The target was a putative orphan protein from Pseudoalteromonas.

Target sequence: MQSIPKEKKLSVLFRLEPGCLGPQGIDHVESFCTFVNSHLHQFYFAELSVIPRFDKSLPEWEYSINQRNLDDAKVGIYLTLFKTDKNSFEEQFEEQLTENIELFFSRTK

Starting minibinder sequence: NKELEELYSFKSFSIRQIQLFVRAYIRLRSREVGNKEELKKEISEVLKNEDAGEGAEYLSEDFIRFLKSLSKEQKEKVINFLKQL

Computed backbone of the complex, before any changes:
């Protein structure tokens, strides 16, 4: 597996709304984000992170390379280099989120 | 916490992220109950009927409360989402 320099890796930030964790989500969202960030399966070309979405004016997804935000078209072009696309990539990430929500609540209950 | 809870009421939550939670719940419970279709049926009944949920075999009280807190529009979208699972 070839390493990709950190400055060329895709940075993916997902903002999770507290309500996605149920009626008591506001009490769980910070600890869940800490939990899931340690359990995400990283891609060798991308760094994934999850933070709470407390400010609804901010987007759910932010993509950047070398600290510069990318629009949807550039994200798509970047992902084709790794034989995927934005929709498929986001579905894989959301699948990981689903698994981690399940795991998180099975541990805390 | 009370001010944050009011600020982040369920009416403002993204339907996509509500669907993530419902999918995760179904995966967790279906491993325990072994019948995904019955679980989906109970969830659909709670979303359609204000009085449903008491005596539900497979749903926790907290999850029933969550489902009942959704808006009519959100409930309809979750019902349709269940058909895809």
């Amino acid at each position: 597996m070839q390493s990709i320099p950190k400055e060329k890796k895709l940075s993916v930030l997902f903002r999770l709304e507290p309500g996605c964790l149920g009626p008591q989500g506001i009490d769980h969202v910070e600890s869940f984000c800490t939990f899931v960030n340690s359990h995400l399966h990283q891609f060798y070309f991308a760094e994934l992170s999850v933070i709470p979405r407390f400010d609804k004016s901010l987007p759910e997804w932010e993509y950047s390379i070398n600290q510069r935000n990318l629009d949807d078209a550039k994200v798509g072009i970047y992902l084709t280099l790794f034989k995927t696309d934005k929709n498929s990539f986001e579905e894989q990430f959301e699948e990981q989120l689903t698994e981690n929500i399940e795991l998180f609540f099975s541990r805390t209950k | 916490n009370k001010e944050l809870e009011e600020l982040y009421s369920f009416k403002s939550f993204s339907i996509r992220q509500i669907q993530l939670f419902v999918r995760a719940y179904i995966r967790l419970r279906s491993r325990e109950v072994g019948n995904k279709e019955e679980l989906k049926k109970e969830i659909s009944e709670v979303l359609k009927n204000e009085d449903a949920g008491e005596g539900a075999e497979y749903l926790s009280e907290d999850f029933i409360r969550f489902l009942k807190s959704l808006s009519k529009e959100q409930k309809e979208k979750v019902i349709n989402f269940l058909k895809q699972l």

All structures and changes in binding described here were predicted by computation, and none was checked by measurement.

The first variant, S12D/R27Y, replaced the binder's loop residue Ser12 and helix 2 residue Arg27. Neither had assignable contacts, because the starting design, which served as the parent, had no reliable pose on the target. From what the model said, the pair likely diminished binding. The pose remained uncertain, and the effects of the swaps could not be separated.

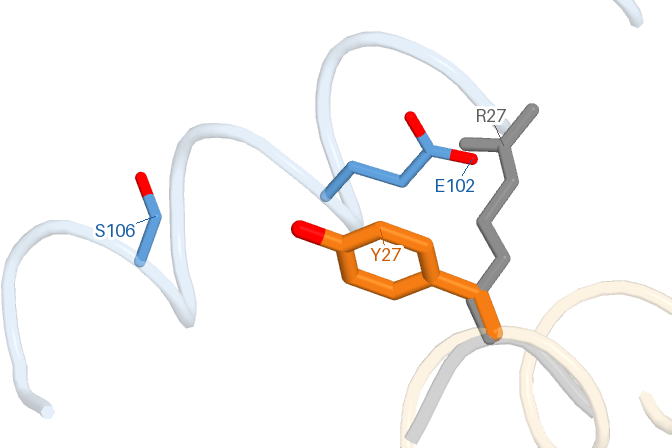
R27Y near target Glu102 and Ser106, with the old binder laid onto the new pose; in all close-ups the old side chain is gray, the new one orange and target residues blue. In every panel, a dashed line is a polar contact in that particular model; the description keeps to bonds found in a majority of the models.

Q17L replaced Gln17 in binder helix 2, whose partners were likewise undefined. Predicted binding suffered. Leucine lacks the hydrogen-bonding amide of glutamine, but with no settled pose, no particular lost bond could be identified.

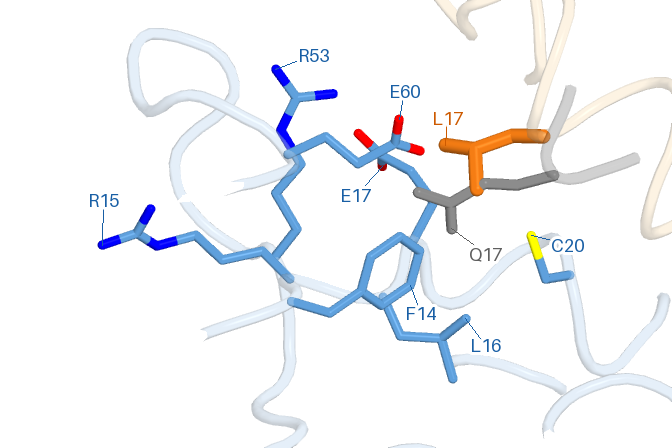
Q17L with target Phe14, Arg15, Leu16, Glu17, Cys20 and Glu60.

R27E reversed the charge of binder Arg27, still without known partners. By the model's reckoning, this variant was a weaker binder than the parent. It was not placed reliably either, although repulsion from the target's many glutamates was a possible cause.

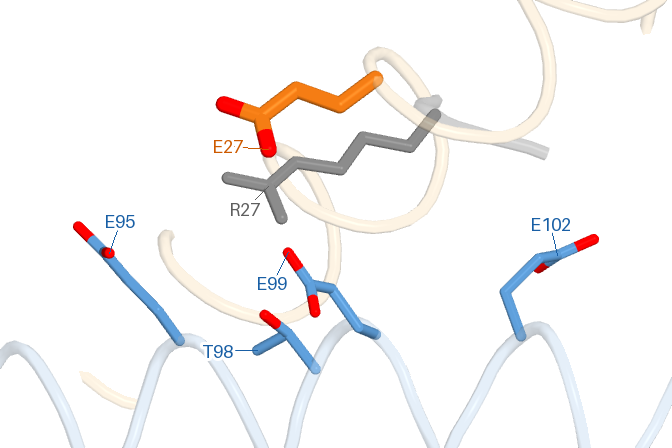
R27E with target Glu95, Thr98, Glu99 and Glu102.

F21D put a small acid in place of Phe21, another helix 2 residue of the unplaced binder. The model indicated that it likely reduced binding. No dependable pose emerged, and the loss of an aromatic packing surface was only a tentative explanation.

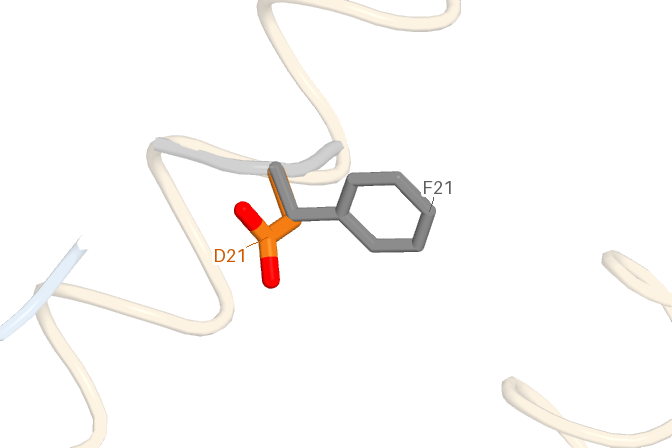
F21D, with the old binder laid onto the new pose and no target residue close enough to draw.

Q17M returned to binder Gln17, with its contacts still unresolved. Binding was computed to worsen, and the pose stayed undetermined. Flexible methionine had failed to help just as branched leucine had, suggesting that this position needed the polar amide.

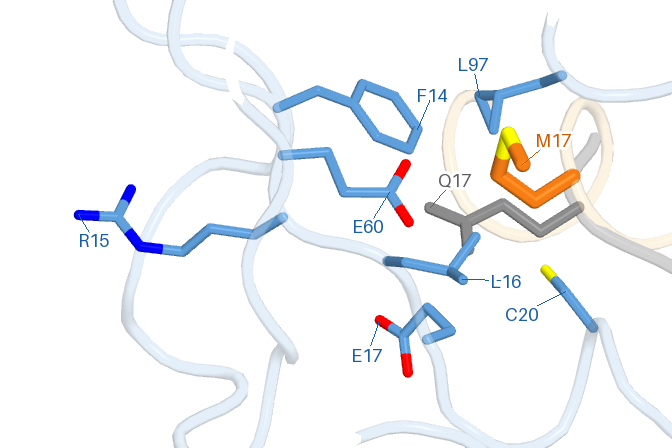
Q17M with target Phe14, Arg15, Leu16, Glu17, Cys20, Glu60 and Leu97.

F21Y added a hydroxyl to binder Phe21, which had no established contacts. The model judged this variant a stronger binder than the parent. A credible pose appeared, with Tyr21 resting against target Cys20 and Gly22. Taken with F21D, this suggested that the site suited an aromatic ring with a polar tip, although no hydrogen bond accounted for the hydroxyl's benefit. The variant became the parent.

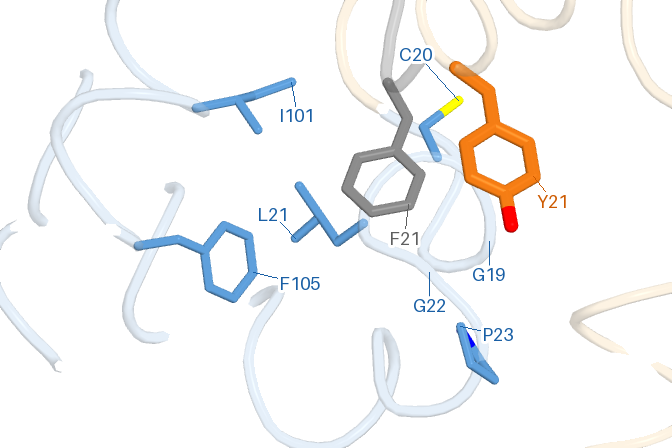
F21Y with target Gly19, Cys20, Gly22, Pro23, Ile101 and Phe105.

F10Y/S30A changed the binder's Phe10, in a loop, and Ser30, in helix 2, neither of which touched the target consistently. According to the model, the pair likely enhanced binding greatly. Tyr10 lay against target Gly19 and hydrogen-bonded to its backbone, while Ala30 made no lasting contact. Glycine leaves its backbone accessible to a ring and hydroxyl, and alanine favors helices, so either swap could have contributed. Both were carried forward.

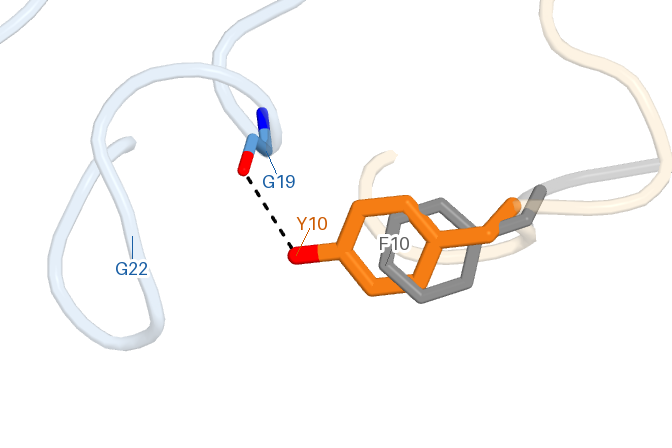
F10Y with target Gly19 and Gly22.

L28Y replaced Leu28 of binder helix 2, which had leaned on target Glu102 and Phe105. Predicted binding improved. Tyr28 packed against target Phe105 and Ser106, plausibly because its ring offered a broader surface to the phenylalanine. Binder Leu20 also gained contact with target Phe14 and Glu94, and binder Tyr21 with Phe105. Meanwhile, binder Leu4 and Leu7 left target Ile26, and binder Tyr8 left Gly19, so the gain may have reflected a wider adjustment of the interface. This variant became the parent.

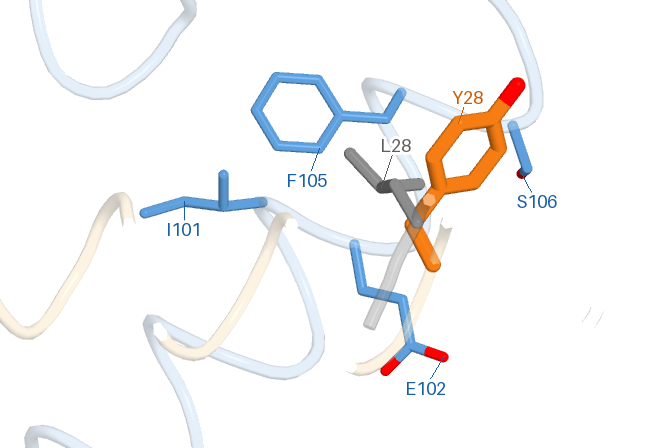
L28Y with target Ile101, Glu102, Phe105 and Ser106.

Y8K replaced Tyr8 in binder helix 1, which had rested on target Ile26. By the model's estimate, the variant bound about as well as the parent. Lys8 found no consistent partner, implying that the contact with Ile26 contributed little. The swap was not kept.

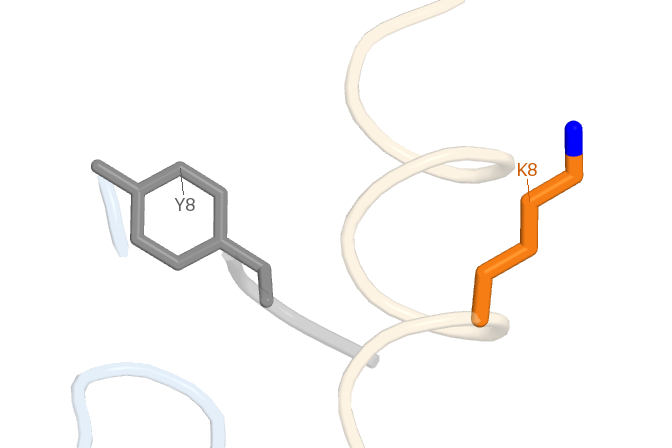
Y8K, with the old binder laid onto the new pose and no target residue near enough to show.

L20K introduced a charge at Leu20 of binder helix 2, which had packed against target Phe14, Glu94 and Leu97. From the model's results, it likely diminished binding severely. Lys20 touched target Cys20 and formed a salt bridge with Glu94, but the pose shifted. Binder Ser14 and Gln17 gained hydrogen bonds to target Glu17, and binder Arg16 paired with Glu60, while binder Tyr10 lost its hold on Gly19 and binder Ser12 its bond to Lys56. The new polar contacts apparently could not compensate for disrupting a hydrophobic patch.

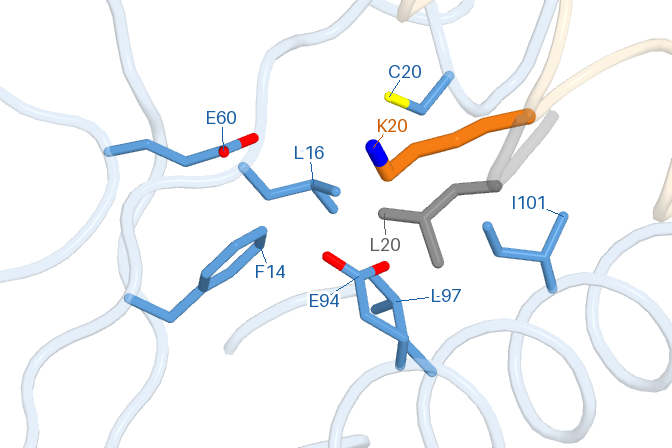
L20K with target Phe14, Leu16, Cys20, Glu94, Leu97 and Ile101.

S14K/R31S replaced the binder's loop residue Ser14, hydrogen-bonded to target Glu60, and helix 2 residue Arg31, salt-bridged to target Glu102. Computed binding suffered heavily, and the variant had no reliable pose. Lysine may have been too long for the serine's place, and serine could not reproduce the arginine's charge pairing, but neither swap was tested alone.

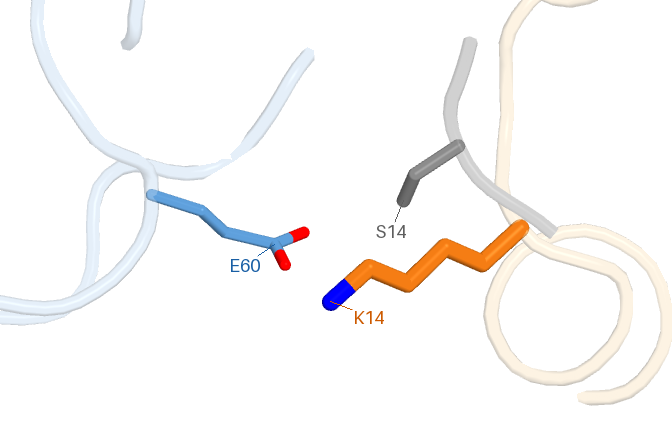
S14K with target Glu60.

Q17Y placed a ring at binder Gln17. In the current parent, this glutamine nestled among target Phe14, Glu17, Cys20 and Glu60, hydrogen-bonding to Glu60 and to the backbone of Arg15 and Glu17. The model rated the variant a far weaker binder than the parent. No stable placement was found. A compact amide that both donates and accepts hydrogen bonds probably fitted this site in a way that tyrosine, and earlier leucine and methionine, could not.

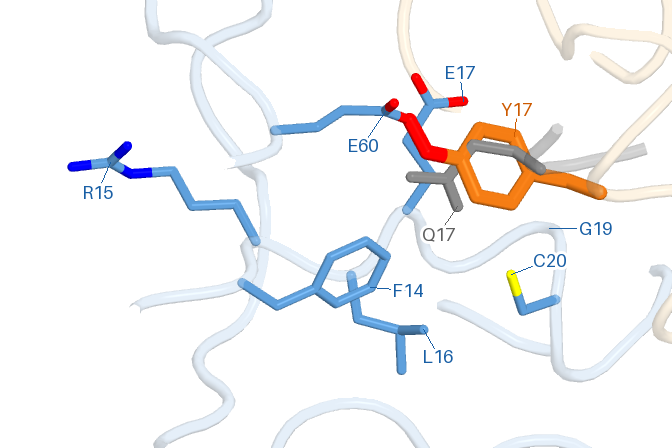
Q17Y with target Phe14, Arg15, Glu17, Cys20 and Glu60.

Y10N shortened binder Tyr10, which had covered target Gly19 and bonded to its backbone. The model suggested that this likely weakened binding. Asn10 made no steady contact, presumably for lack of reach and packing surface. Binder Ser12 traded its hydrogen bond with target Lys56 for packing there and bonded through its backbone to target Arg53, while binder Tyr8 bonded to the backbone of target Gly22. These adjustments evidently did not offset the loss.

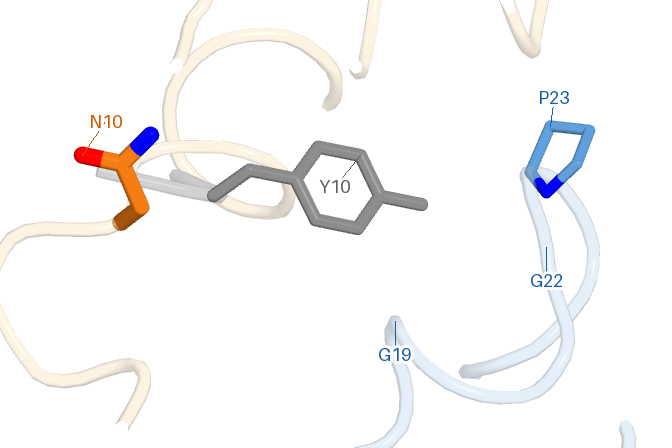
Y10N with target Gly19, Gly22 and Pro23.

Y10Q put a longer amide in place of the same tyrosine and its contacts with target Gly19. Predicted binding declined. Gln10 also failed to engage, and binder Ser12 lost its bond to target Lys56, although binder Gln17 gained packing on target Leu16, and binder Leu20 on Thr98 and Ile101. Since phenylalanine, asparagine and glutamine all lacked steady contacts here, the position appeared to need the ring and hydroxyl together.

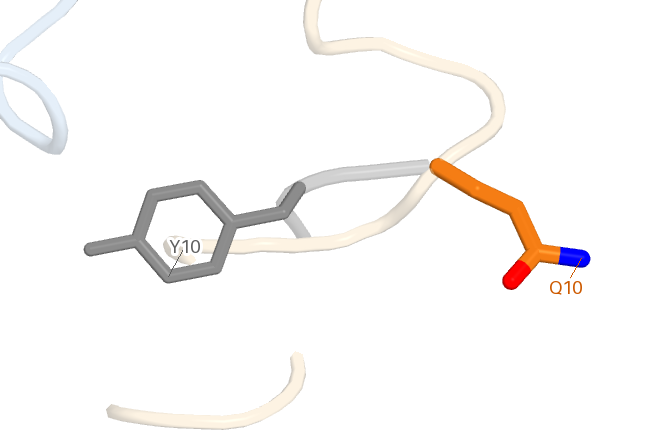
Y10Q, with the old binder laid onto the new pose and no target residue within drawing range.

R16N/R27Y removed a pair of arginines from binder helix 2. Arg16 had packed on target Glu90 and formed salt bridges with Glu90 and Glu94, while Arg27 had paired with target Glu95 and lain against Thr98 and Glu102. By the model's reckoning, the variant bound much more weakly than the parent. Its pose could not be established. Loss of positive charge facing an acidic helix was the likely cause, consistent with the earlier variants lacking Arg27, though the share of each swap was unknown.

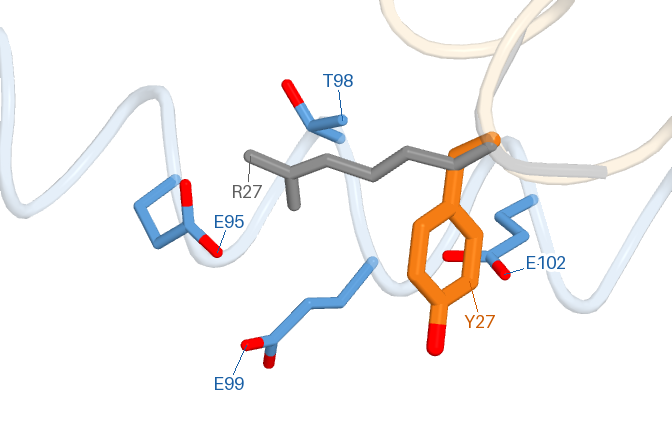
R27Y with target Glu95, Thr98, Glu99 and Glu102, the variant laid onto the parent's pose.

L20V trimmed binder Leu20, the residue packed against target Phe14, Glu94 and Leu97. From what the model said, it likely had little effect on binding. Val20 retained contact with Glu94 and Leu97 but no longer reached Phe14. Set beside L20K, this suggested that hydrophobic character mattered more here than exact size. The parent was retained.

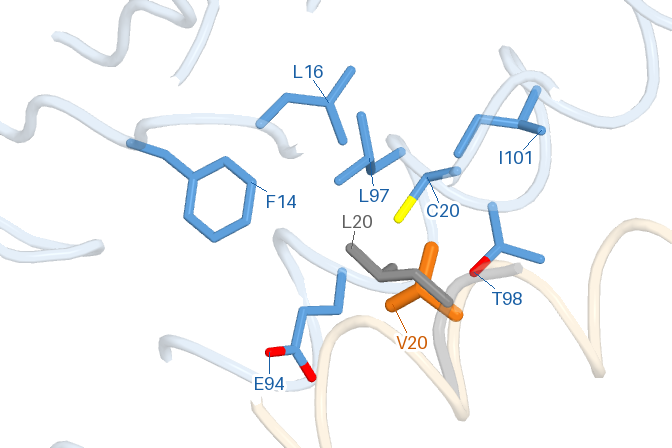
L20V with target Phe14, Glu94, Leu97, Thr98 and Ile101.

S14H/R16K altered binder Ser14, bonded to target Glu60, and binder Arg16, paired with target Glu90 and Glu94. Modelled binding suffered. His14 kept a hydrogen bond to Glu60 and packed against it, whereas Lys16 only grazed Glu60 and Glu94. Binder Gln17 gained contact with target Leu16, and binder Glu32 formed a salt bridge with target Lys109. The lost salt bridges at position 16 offered an explanation, but this variant alone could not show which swap was responsible.

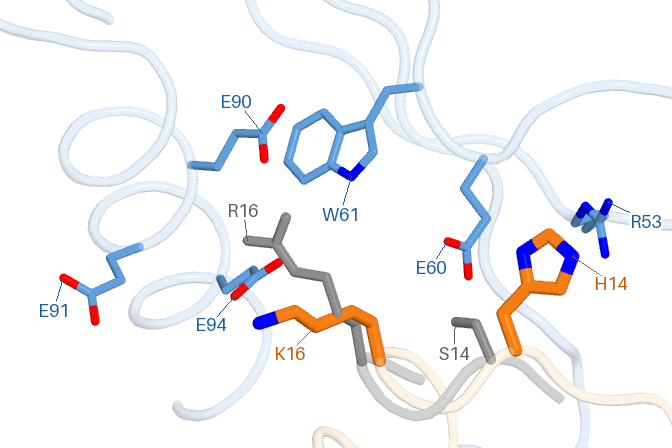
S14H/R16K with target Glu60, Glu90, Glu91 and Glu94.

R16K by itself replaced the binder arginine that had bridged target Glu90 and Glu94. The model found this variant about as good a binder as the parent. Lys16 kept the salt bridge to Glu94, suggesting that the link to Glu90 was dispensable. The preceding decline therefore pointed to His14, alone or combined with Lys16, perhaps because its bulk displaced the lysine. The swap was not adopted.

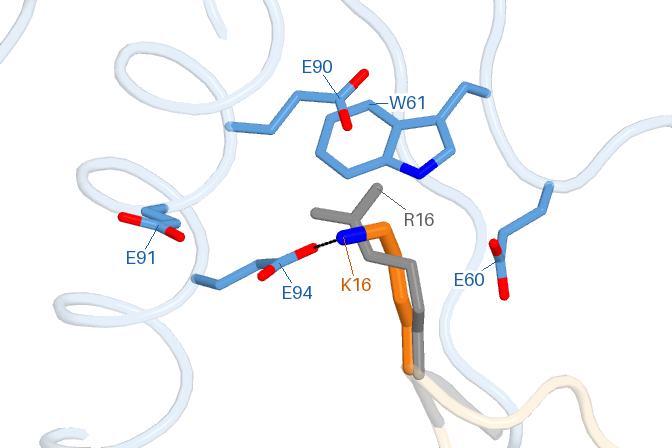
R16K with target Glu60, Glu90, Glu91 and Glu94.

The best design overall was F10Y/F21Y/L28Y/S30A, which had a confidently modelled interface and was predicted to bind far better than the starting design.

Final sequence: NKELEELYSYKSFSIRQIQLYVRAYIRYRAREVGNKEELKKEISEVLKNEDAGEGAEYLSEDFIRFLKSLSKEQKEKVINFLKQL

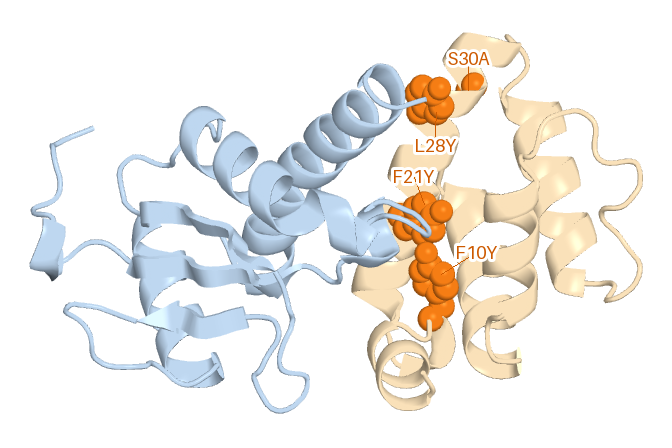
The whole final complex, with the target pale blue, the binder pale orange and side chains that differ from the start shown as orange spheres.

The predictions favored an interface carried by binder helix 2 and the loop before it. Tyrosine was preferred at binder position 10, against the backbone of target Gly19, at position 21, against Cys20, Gly22 and Phe105, and at position 28, against Phe105 and Ser106. Binder position 17 called for glutamine, bonding to target Glu60 and the backbone of Arg15 and Glu17. Position 20 needed a hydrophobic side chain, leucine or valine, against target Leu97. Positive charge appeared to suit the target's acidic helix, with arginine or lysine at binder position 16 facing Glu94 and arginines at 27 and 31 facing Glu95 and Glu102. Small serine was the safest choice at binder position 14, although the evidence there and at 31 came only from paired swaps. Position 8 tolerated the loss of its ring.

The predictions argued against leucine, methionine or tyrosine at binder position 17, lysine at 20, amides at 10, acids at 21 or 27, and stripping arginines from helix 2 without preserving their charge.